The target is a HIT domain-containing protein, a member of the histidine triad family. Its binding site is made mostly of loops, with a few helical residues, and combines nonpolar patches with several charged side chains.

Target sequence: MECVFCKIAAGEIPCHKVFEDDGFLAFLDITPRNPGHVLVIPKKHYRWVWDVPDIGAYFTAVGKIANALRRAMGTEWVVSAVFGEEVVHAHVWLVPRFSGDGHGGSLDPGNVKKISADEMKEIAEKIRERL

Starting nanobody: EVQLVESGGGLVQAGGSLRLFCAASGFTFSKYNMAWLRQAPGKRREWVALIAITDIALYADSVKDRFTISRDNAKNTVSLQMNSLKPEDTAIYFCARINKQLLDLWGQGTQVTVSS

Here is the predicted structure of the unmutated complex.
């Protein structure tokens, strides 16, 4: 099977990139649960987040991106989640939260927002500017 | 029966246009991201375009600004408008379903041949 996240990390499928270093890549989810929904992935294929050898470096990157999101999206509230059933490549969700965003007290993975292509580009630029 | 059926391929001169169609059946089409891939002779299969259930589209650099992917959830179709075609666009084009970021279904493909 072809892993889409491996292809994105290899530069074979384009993405709205917001962060990249030697080990990790972050980009906007194209089925966003709110504006600024970011996926943070290892560039190498690991099945689970907990398989990533340098887990400390991984979550240091996650933290940096989360704070860039807070500044870029104008909210202190960023939900993080580790799922694993939907995508077989390790990933961390970072989802900015807003009053009245329809997610309730937690996060509703089924609540997908319509965000235009131009807005997606603008959001990615704003996040990169606040890293 | 779960299937994807491509159509609209053919022979076209360089600079011309073609529109490919992909008809989906047997599953809830609106729940899946969809893609077009292509395979040229002697090359590995490559991603061309992707469209999310949100209609957000992403394109390979080689086709950006020339190709447009779109979806019609009412008709269960994905289409690929290909403009300003070049001989290097010659390939078999495949429609594919993305399930949990894995390619798990595709059709038989449709041939596009661009002559100089």
């Amino acid at each position: 099977m072809e892993c889409v996240f491996c292809k994105i990390a290899a530069g074979e499928i384009p993405c709205h990139k917001v962060f990249e270093d030697d080990g990790f890549l972050a980009f906007l989810d194209i089925t966003p649960r709110n504006p600024g929904h970011v996926l943070v992935i290892p560039k190498k294929h690991y099945r689970w987040v907990w398989d990533v050898p340098d887990i400390g470096a991984y979550f240091t990157a996650v933290g940096k991106i989360a704070n860039a999101l807070r500044r870029a999206m104008g909210t202190e509230w960023v939900v993080s989640a580790v799922f694993g059933e939907e995508v077989v490549h390790a990933h961390v969700w970072l989802v900015p939260r807003f009053s009245g965003d329809g997610h309730g007290g937690s996060l509703d993975p089924g609540n997908v927002k319509k965000i235009s292509a131009d807005e997606m580009k603008e959001i990615a630029e704003k996040i990169r500017e606040r890293l | 029966e779960v299937q994807l059926v491509e159509s609209g391929g053919g022979l076209v001169q360089a600079g011309g246009s073609l529109r490919l169609f992909c008809a989906a059946s047997g599953f809830t089409f609106s729940k899946y991201n969809m893609a077009w891939l292509r395979q040229a002779p002697g090359k590995r299969r490559e991603w061309v375009a992707l469209i999310a259930i949100t209609d957000i589209a992403l394109y390979a650099d080689s086709v950006k600004d020339r190709f447009t992917i779109s979806r019609d959830n009412a008709k269960n179709t994905v289409s690929l408008q290909m403009n300003s075609l070049k001989p290097e666009d010659t390939a078999i084009y495949f429609c594919a379903r993305i399930n949990k970021q894995l390619l798990d279904l595709w059709g038989q493909g449709t041939q596009v041949t661009v002559s100089s």

Residues are numbered sequentially along each chain, not by an antibody scheme. All structures were computed, and every effect on binding was judged from a prediction model's assessment of the interface rather than measured. Each step modified the best design so far, called the parent.

## Step 1: Positions 56 and 101

Changing isoleucine 56 to arginine and glutamine 101 to tyrosine gave a poorer predicted binder. In the parent, Ile56 of CDR2 lay against target Ile30 and Met120. Gln101 of CDR3 touched target Val4, Phe5 and Val87, and shared a backbone hydrogen bond with Val4. The variant could not be placed reliably. Charge or bulk may have disturbed these nonpolar patches, but neither substitution was tested alone.

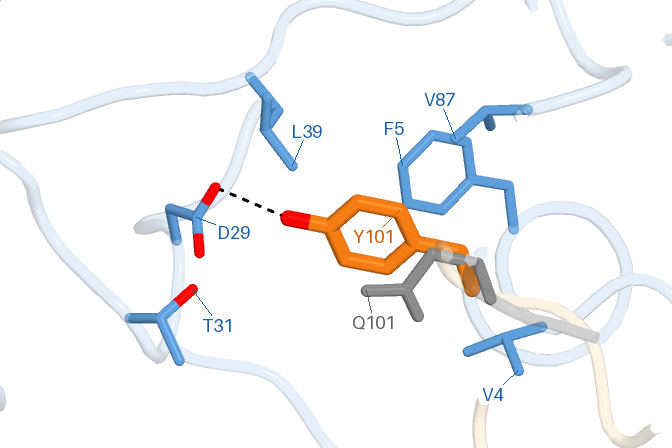
Glutamine 101 to tyrosine, with the old side chain gray, the new one orange, and target residues including Val4, Phe5 and Val87 blue. Throughout, dashed lines are the polar contacts of just the one model drawn; the discussion ignores those that don't recur across predictions.

## Step 2: Position 102

The substitution of leucine 102 to glutamate left predicted binding about the same, so the parent stayed. This CDR3 leucine had touched target Met1, Cys3 and Val88, whereas glutamate reached only Met1. The lost contacts apparently contributed little.

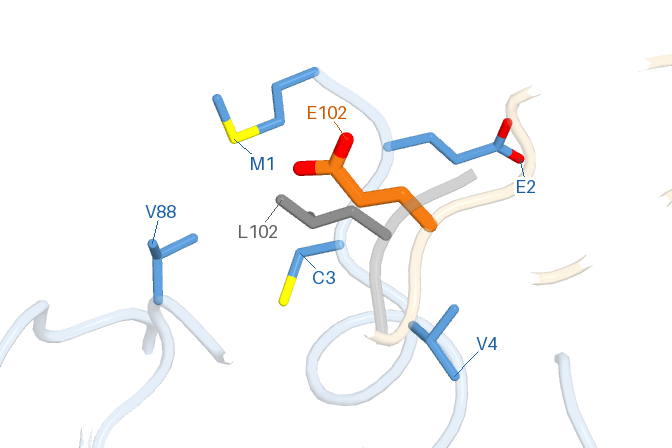
Leucine 102 to glutamate, beside target Met1, Cys3 and Val88.

## Step 3: Positions 50 and 54

Together, leucine 50 to aspartate and threonine 54 to serine, both in CDR2, were predicted to impair binding. Leu50 had grazed target Ile30, while Thr54 hydrogen-bonded to the Ile30 backbone and rested on target Thr31. No dependable complex emerged. A carboxylate beside a nonpolar residue could be costly, as could losing threonine's methyl group.

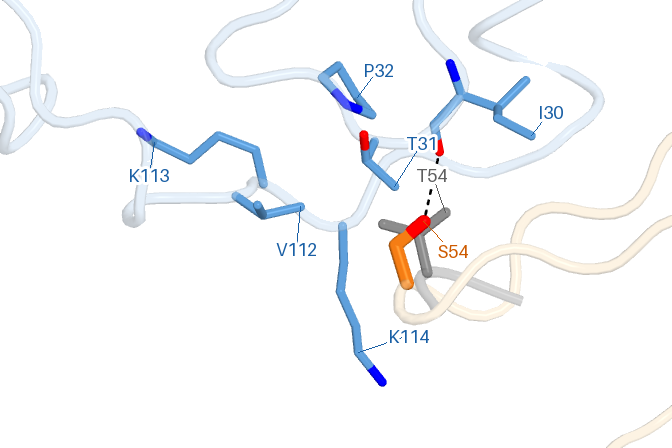
Threonine 54 to serine, near target Ile30, Thr31 and Lys114.

## Step 4: Positions 50 and 54

Changing leucine 50 to threonine and threonine 54 to aspartate produced a poorer predicted binder. Its placement was uncertain. Both substitutions increased polarity around target Ile30, which may have made that surface harder to bury.

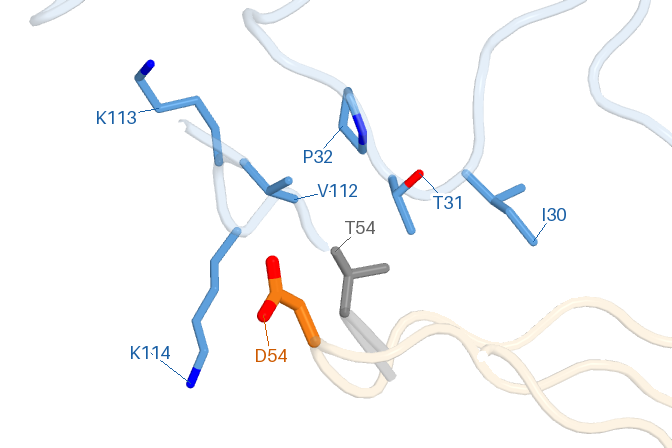
Threonine 54 to aspartate, near target Ile30, Thr31 and Lys114.

## Step 5: Position 100

Lysine 100 to arginine made little difference to predicted binding and was not kept. Either residue at this CDR3 position lay against target Glu86, consistent with one long, positive side chain standing in for another.

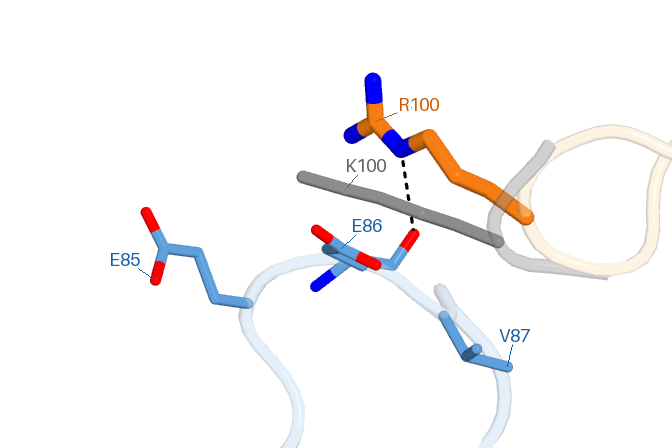
Lysine 100 to arginine, with target Glu85, Glu86 and Val87.

## Step 6: Positions 56, 102 and 103

Combining isoleucine 56 to valine, leucine 102 to isoleucine and leucine 103 to tyrosine was predicted to impair binding. Valine shortened the side chain facing target Ile30 and Met120, isoleucine moved a branch near target Cys3, and tyrosine enlarged a CDR3 residue that had skimmed target Met1 and Glu2. Without a reliable modelled complex, the cause remained unresolved.

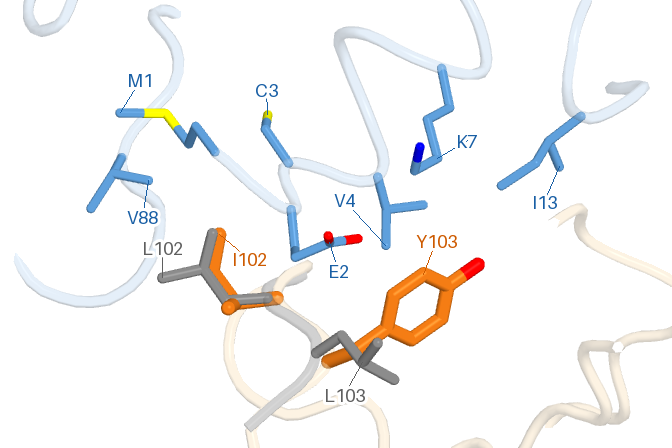
Leucine 102 to isoleucine and leucine 103 to tyrosine, near target Met1, Glu2 and Cys3.

## Step 7: Positions 33, 59 and 100

Asparagine 33 to leucine, tyrosine 59 to isoleucine and lysine 100 to aspartate together yielded a poorer predicted binder. Asn33 of CDR1 had only brushed target Ile30 and Thr31, as Tyr59 of CDR2 had brushed target Pro14. Repulsion between the new Asp100 and target Glu86 was plausible, but the variant had no trustworthy placement to confirm it.

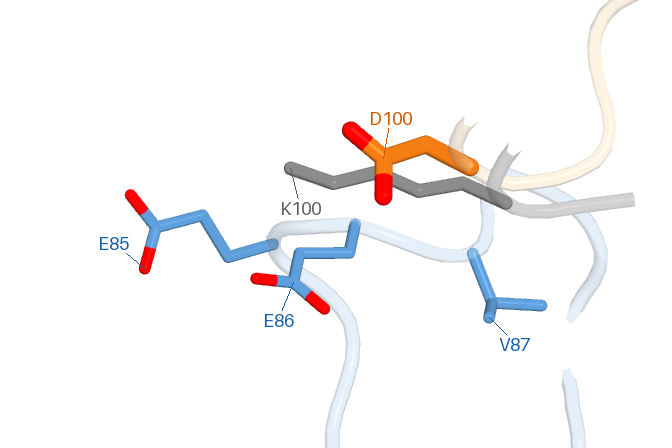
Lysine 100 to aspartate, with target Glu85, Glu86 and Val87.

## Step 8: Position 58

Changing leucine 58 to asparagine was predicted to impair binding. This CDR2 leucine had rested on target Pro14 and Ile30, and the variant could not be positioned with confidence. Because asparagine is similar in size but polar, the result suggested a need for nonpolar character here.

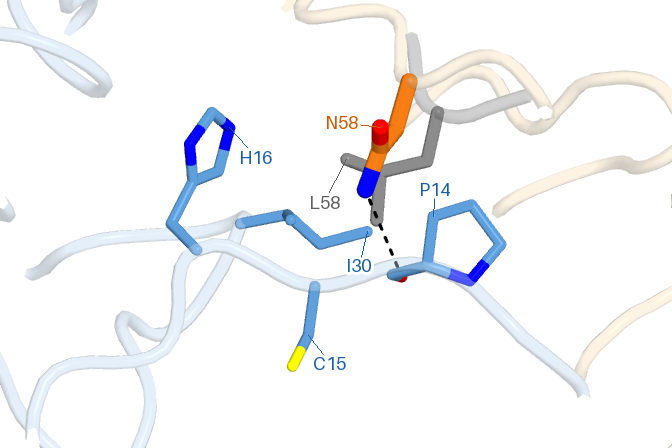
Leucine 58 to asparagine, beside target Pro14, Cys15, His16 and Ile30.

## Step 9: Position 103

With leucine 103 to phenylalanine, predicted binding was essentially unchanged. Where leucine had made only glancing contact, phenylalanine met target Glu2, Val4 and Lys7 and formed a backbone hydrogen bond with Glu2. Target Pro14 also exchanged binder Leu58 for framework Trp47. The added contacts brought no clear benefit, and the starting design remained the parent.

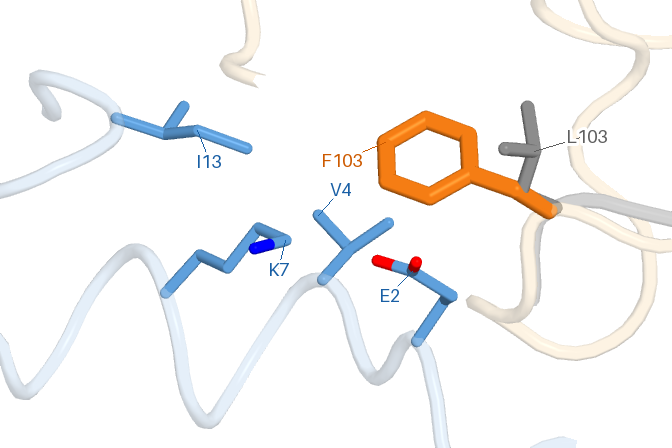
Leucine 103 to phenylalanine, near target Glu2, Val4 and Lys7.

## Step 10: Position 56

Isoleucine 56 to leucine gave a better predicted binder, which became the parent. Leucine preserved the contacts with target Ile30 and Met120 and also reached Ala117. The two side chains are isomers, so the gain probably came from shape: branching farther from the backbone appeared to fit this patch more closely.

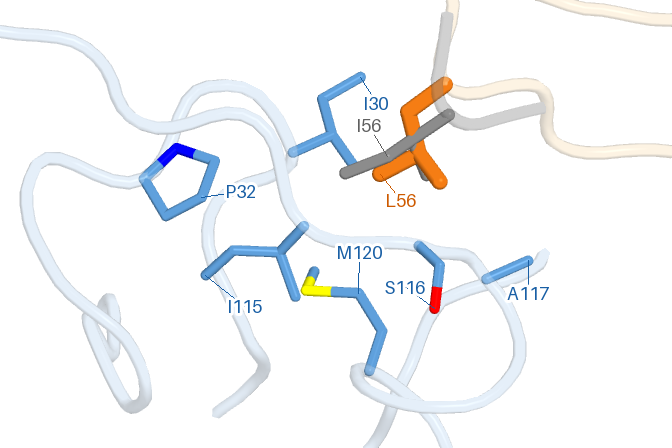
Isoleucine 56 to leucine, with target Ile30, Ala117 and Met120.

## Step 11: Positions 100 and 103

Pairing lysine 100 to leucine with leucine 103 to asparagine was predicted to impair binding. Residue 100 left target Glu86 for Val4, Phe5 and Val87, while binder Gln101 lost its hydrogen bond to Val4 and its contacts with Phe5 and Val87. The new leucine seemed to have displaced its neighbor. Asn103 touched only target Met1, giving up the backbone hydrogen bond that Leu103 made with Glu2 in this parent. Either disruption could have mattered.

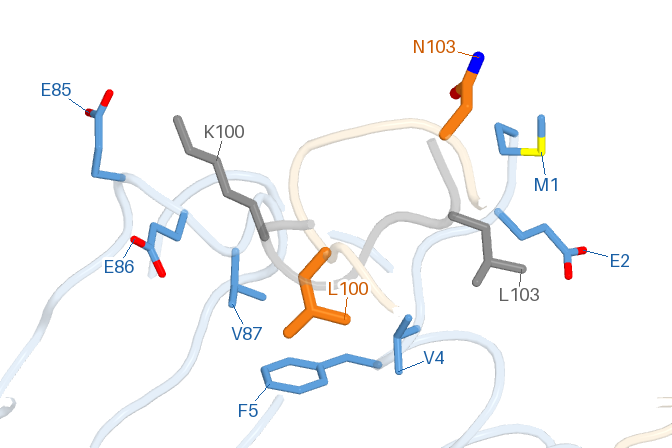
Lysine 100 to leucine and leucine 103 to asparagine, near target Met1, Glu2, Val4, Phe5 and Glu86.

## Step 12: Position 56

Changing leucine 56 to phenylalanine resulted in a poorer predicted binder. The ring retained target Ile30, Ala117 and Met120 and added His16 and Ser116, so contacts alone did not explain the decline. A larger, more rigid side chain may have fitted less comfortably.

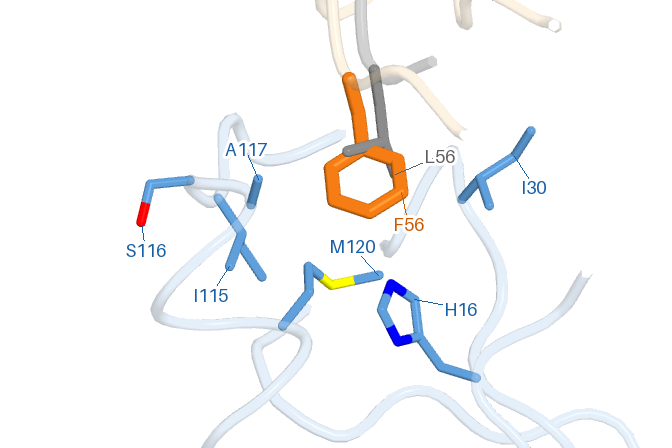
Leucine 56 to phenylalanine, with target His16, Ile30, Ser116, Ala117 and Met120.

## Step 13: Position 103

On its own, leucine 103 to tyrosine was predicted to impair binding. Tyrosine kept the backbone hydrogen bond to target Glu2 and reached Val4, while target Pro14 passed from binder Leu58 to Trp47. Phenylalanine had caused the same exchange without penalty, so the hydroxyl group or the different parent may have been responsible.

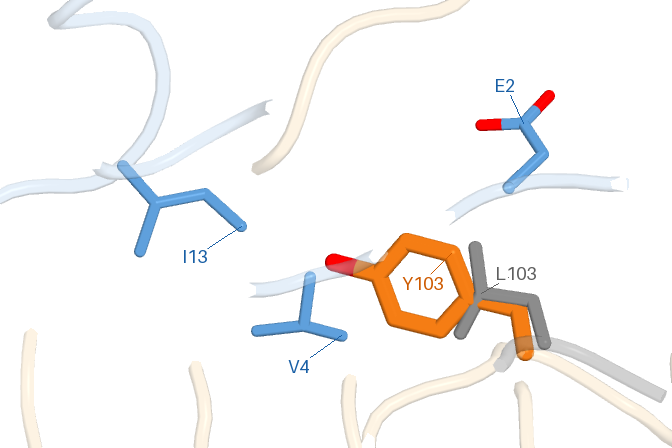
Leucine 103 to tyrosine, beside target Glu2, Val4 and Ile13.

## Step 14: Positions 31, 50 and 99

Lysine 31 to glycine, leucine 50 to tyrosine and asparagine 99 to aspartate were together predicted to improve binding, and all were carried forward. Leu50 had contacted only target Ile30, whereas Tyr50 spanned Ile13 and Ile30. Binder Leu58 also gained contact with target His16. Positions 31 in CDR1 and 99 in CDR3 made no consistent target contact before or after. A ring bridging two isoleucines offered the simplest explanation, although the other substitutions could have acted indirectly.

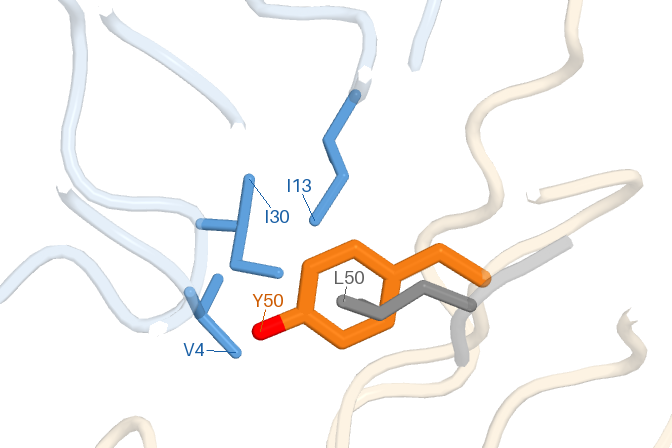
Leucine 50 to tyrosine, with target Val4, Ile13 and Ile30.

## Step 15: Positions 59 and 102

Changing tyrosine 59 to asparagine and leucine 102 to glutamine produced a better predicted binder, and both substitutions were kept. Residue 59 still only grazed target Pro14. Residue 102 traded target Met1, Cys3 and Val88 for Glu2, and binder Ile98 lost contact with target Val4. A neutral amide might suit the surroundings of Glu2, but the contacts did not clearly account for the gain.

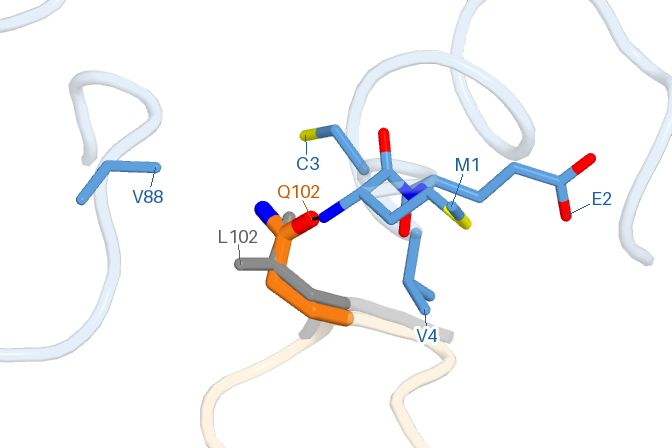
Leucine 102 to glutamine, near target Met1, Glu2, Cys3 and Val88.

## The resulting design

Step 15 gave the best design overall, a far better predicted binder than the start, although its modelled interface carried only moderate confidence. It had acquired Gly31, Tyr50, Leu56, Asn59, Asp99 and Gln102.

Final sequence: EVQLVESGGGLVQAGGSLRLFCAASGFTFSGYNMAWLRQAPGKRREWVAYIAITDLALNADSVKDRFTISRDNAKNTVSLQMNSLKPEDTAIYFCARIDKQQLDLWGQGTQVTVSS

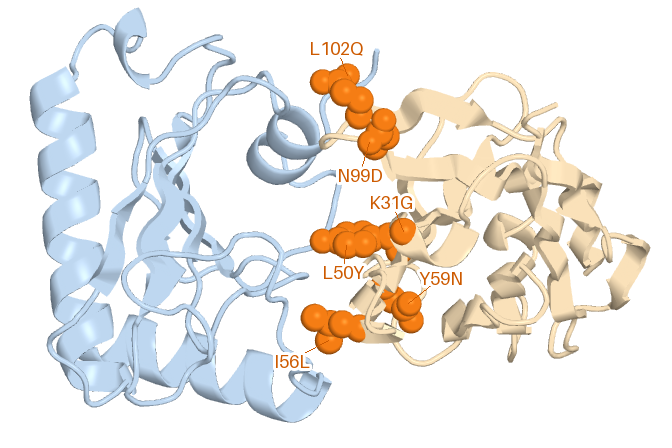
The final complex, with the target pale blue, the binder pale orange and the side chains that differ from the start shown as orange spheres.

The predictions favored a well-fitted, largely nonpolar CDR2 surface around target Ile30. On the binder, this meant leucine at 56 facing target Ala117 and Met120, leucine at 58 along target Pro14 to His16, and probably tyrosine at 50 reaching target Ile13. In CDR3, Gln101 and Leu103 supplied backbone hydrogen bonds to target Val4 and Glu2, respectively. Position 100 accepted lysine or arginine beside target Glu86, and position 102 tolerated polar side chains. The framework, never varied, placed Trp47 against target Val4 and Ile13 and formed salt bridges from Arg44 to target Glu12 and from Arg45 to target Glu2.

The predictions most directly disfavored phenylalanine at binder position 56, asparagine at 58 and tyrosine at 103. Less certainly, because the substitutions came in groups, they argued against small polar residues at 50, arginine or valine at 56, replacing Thr54 or Gln101, and removing the positive charge at 100.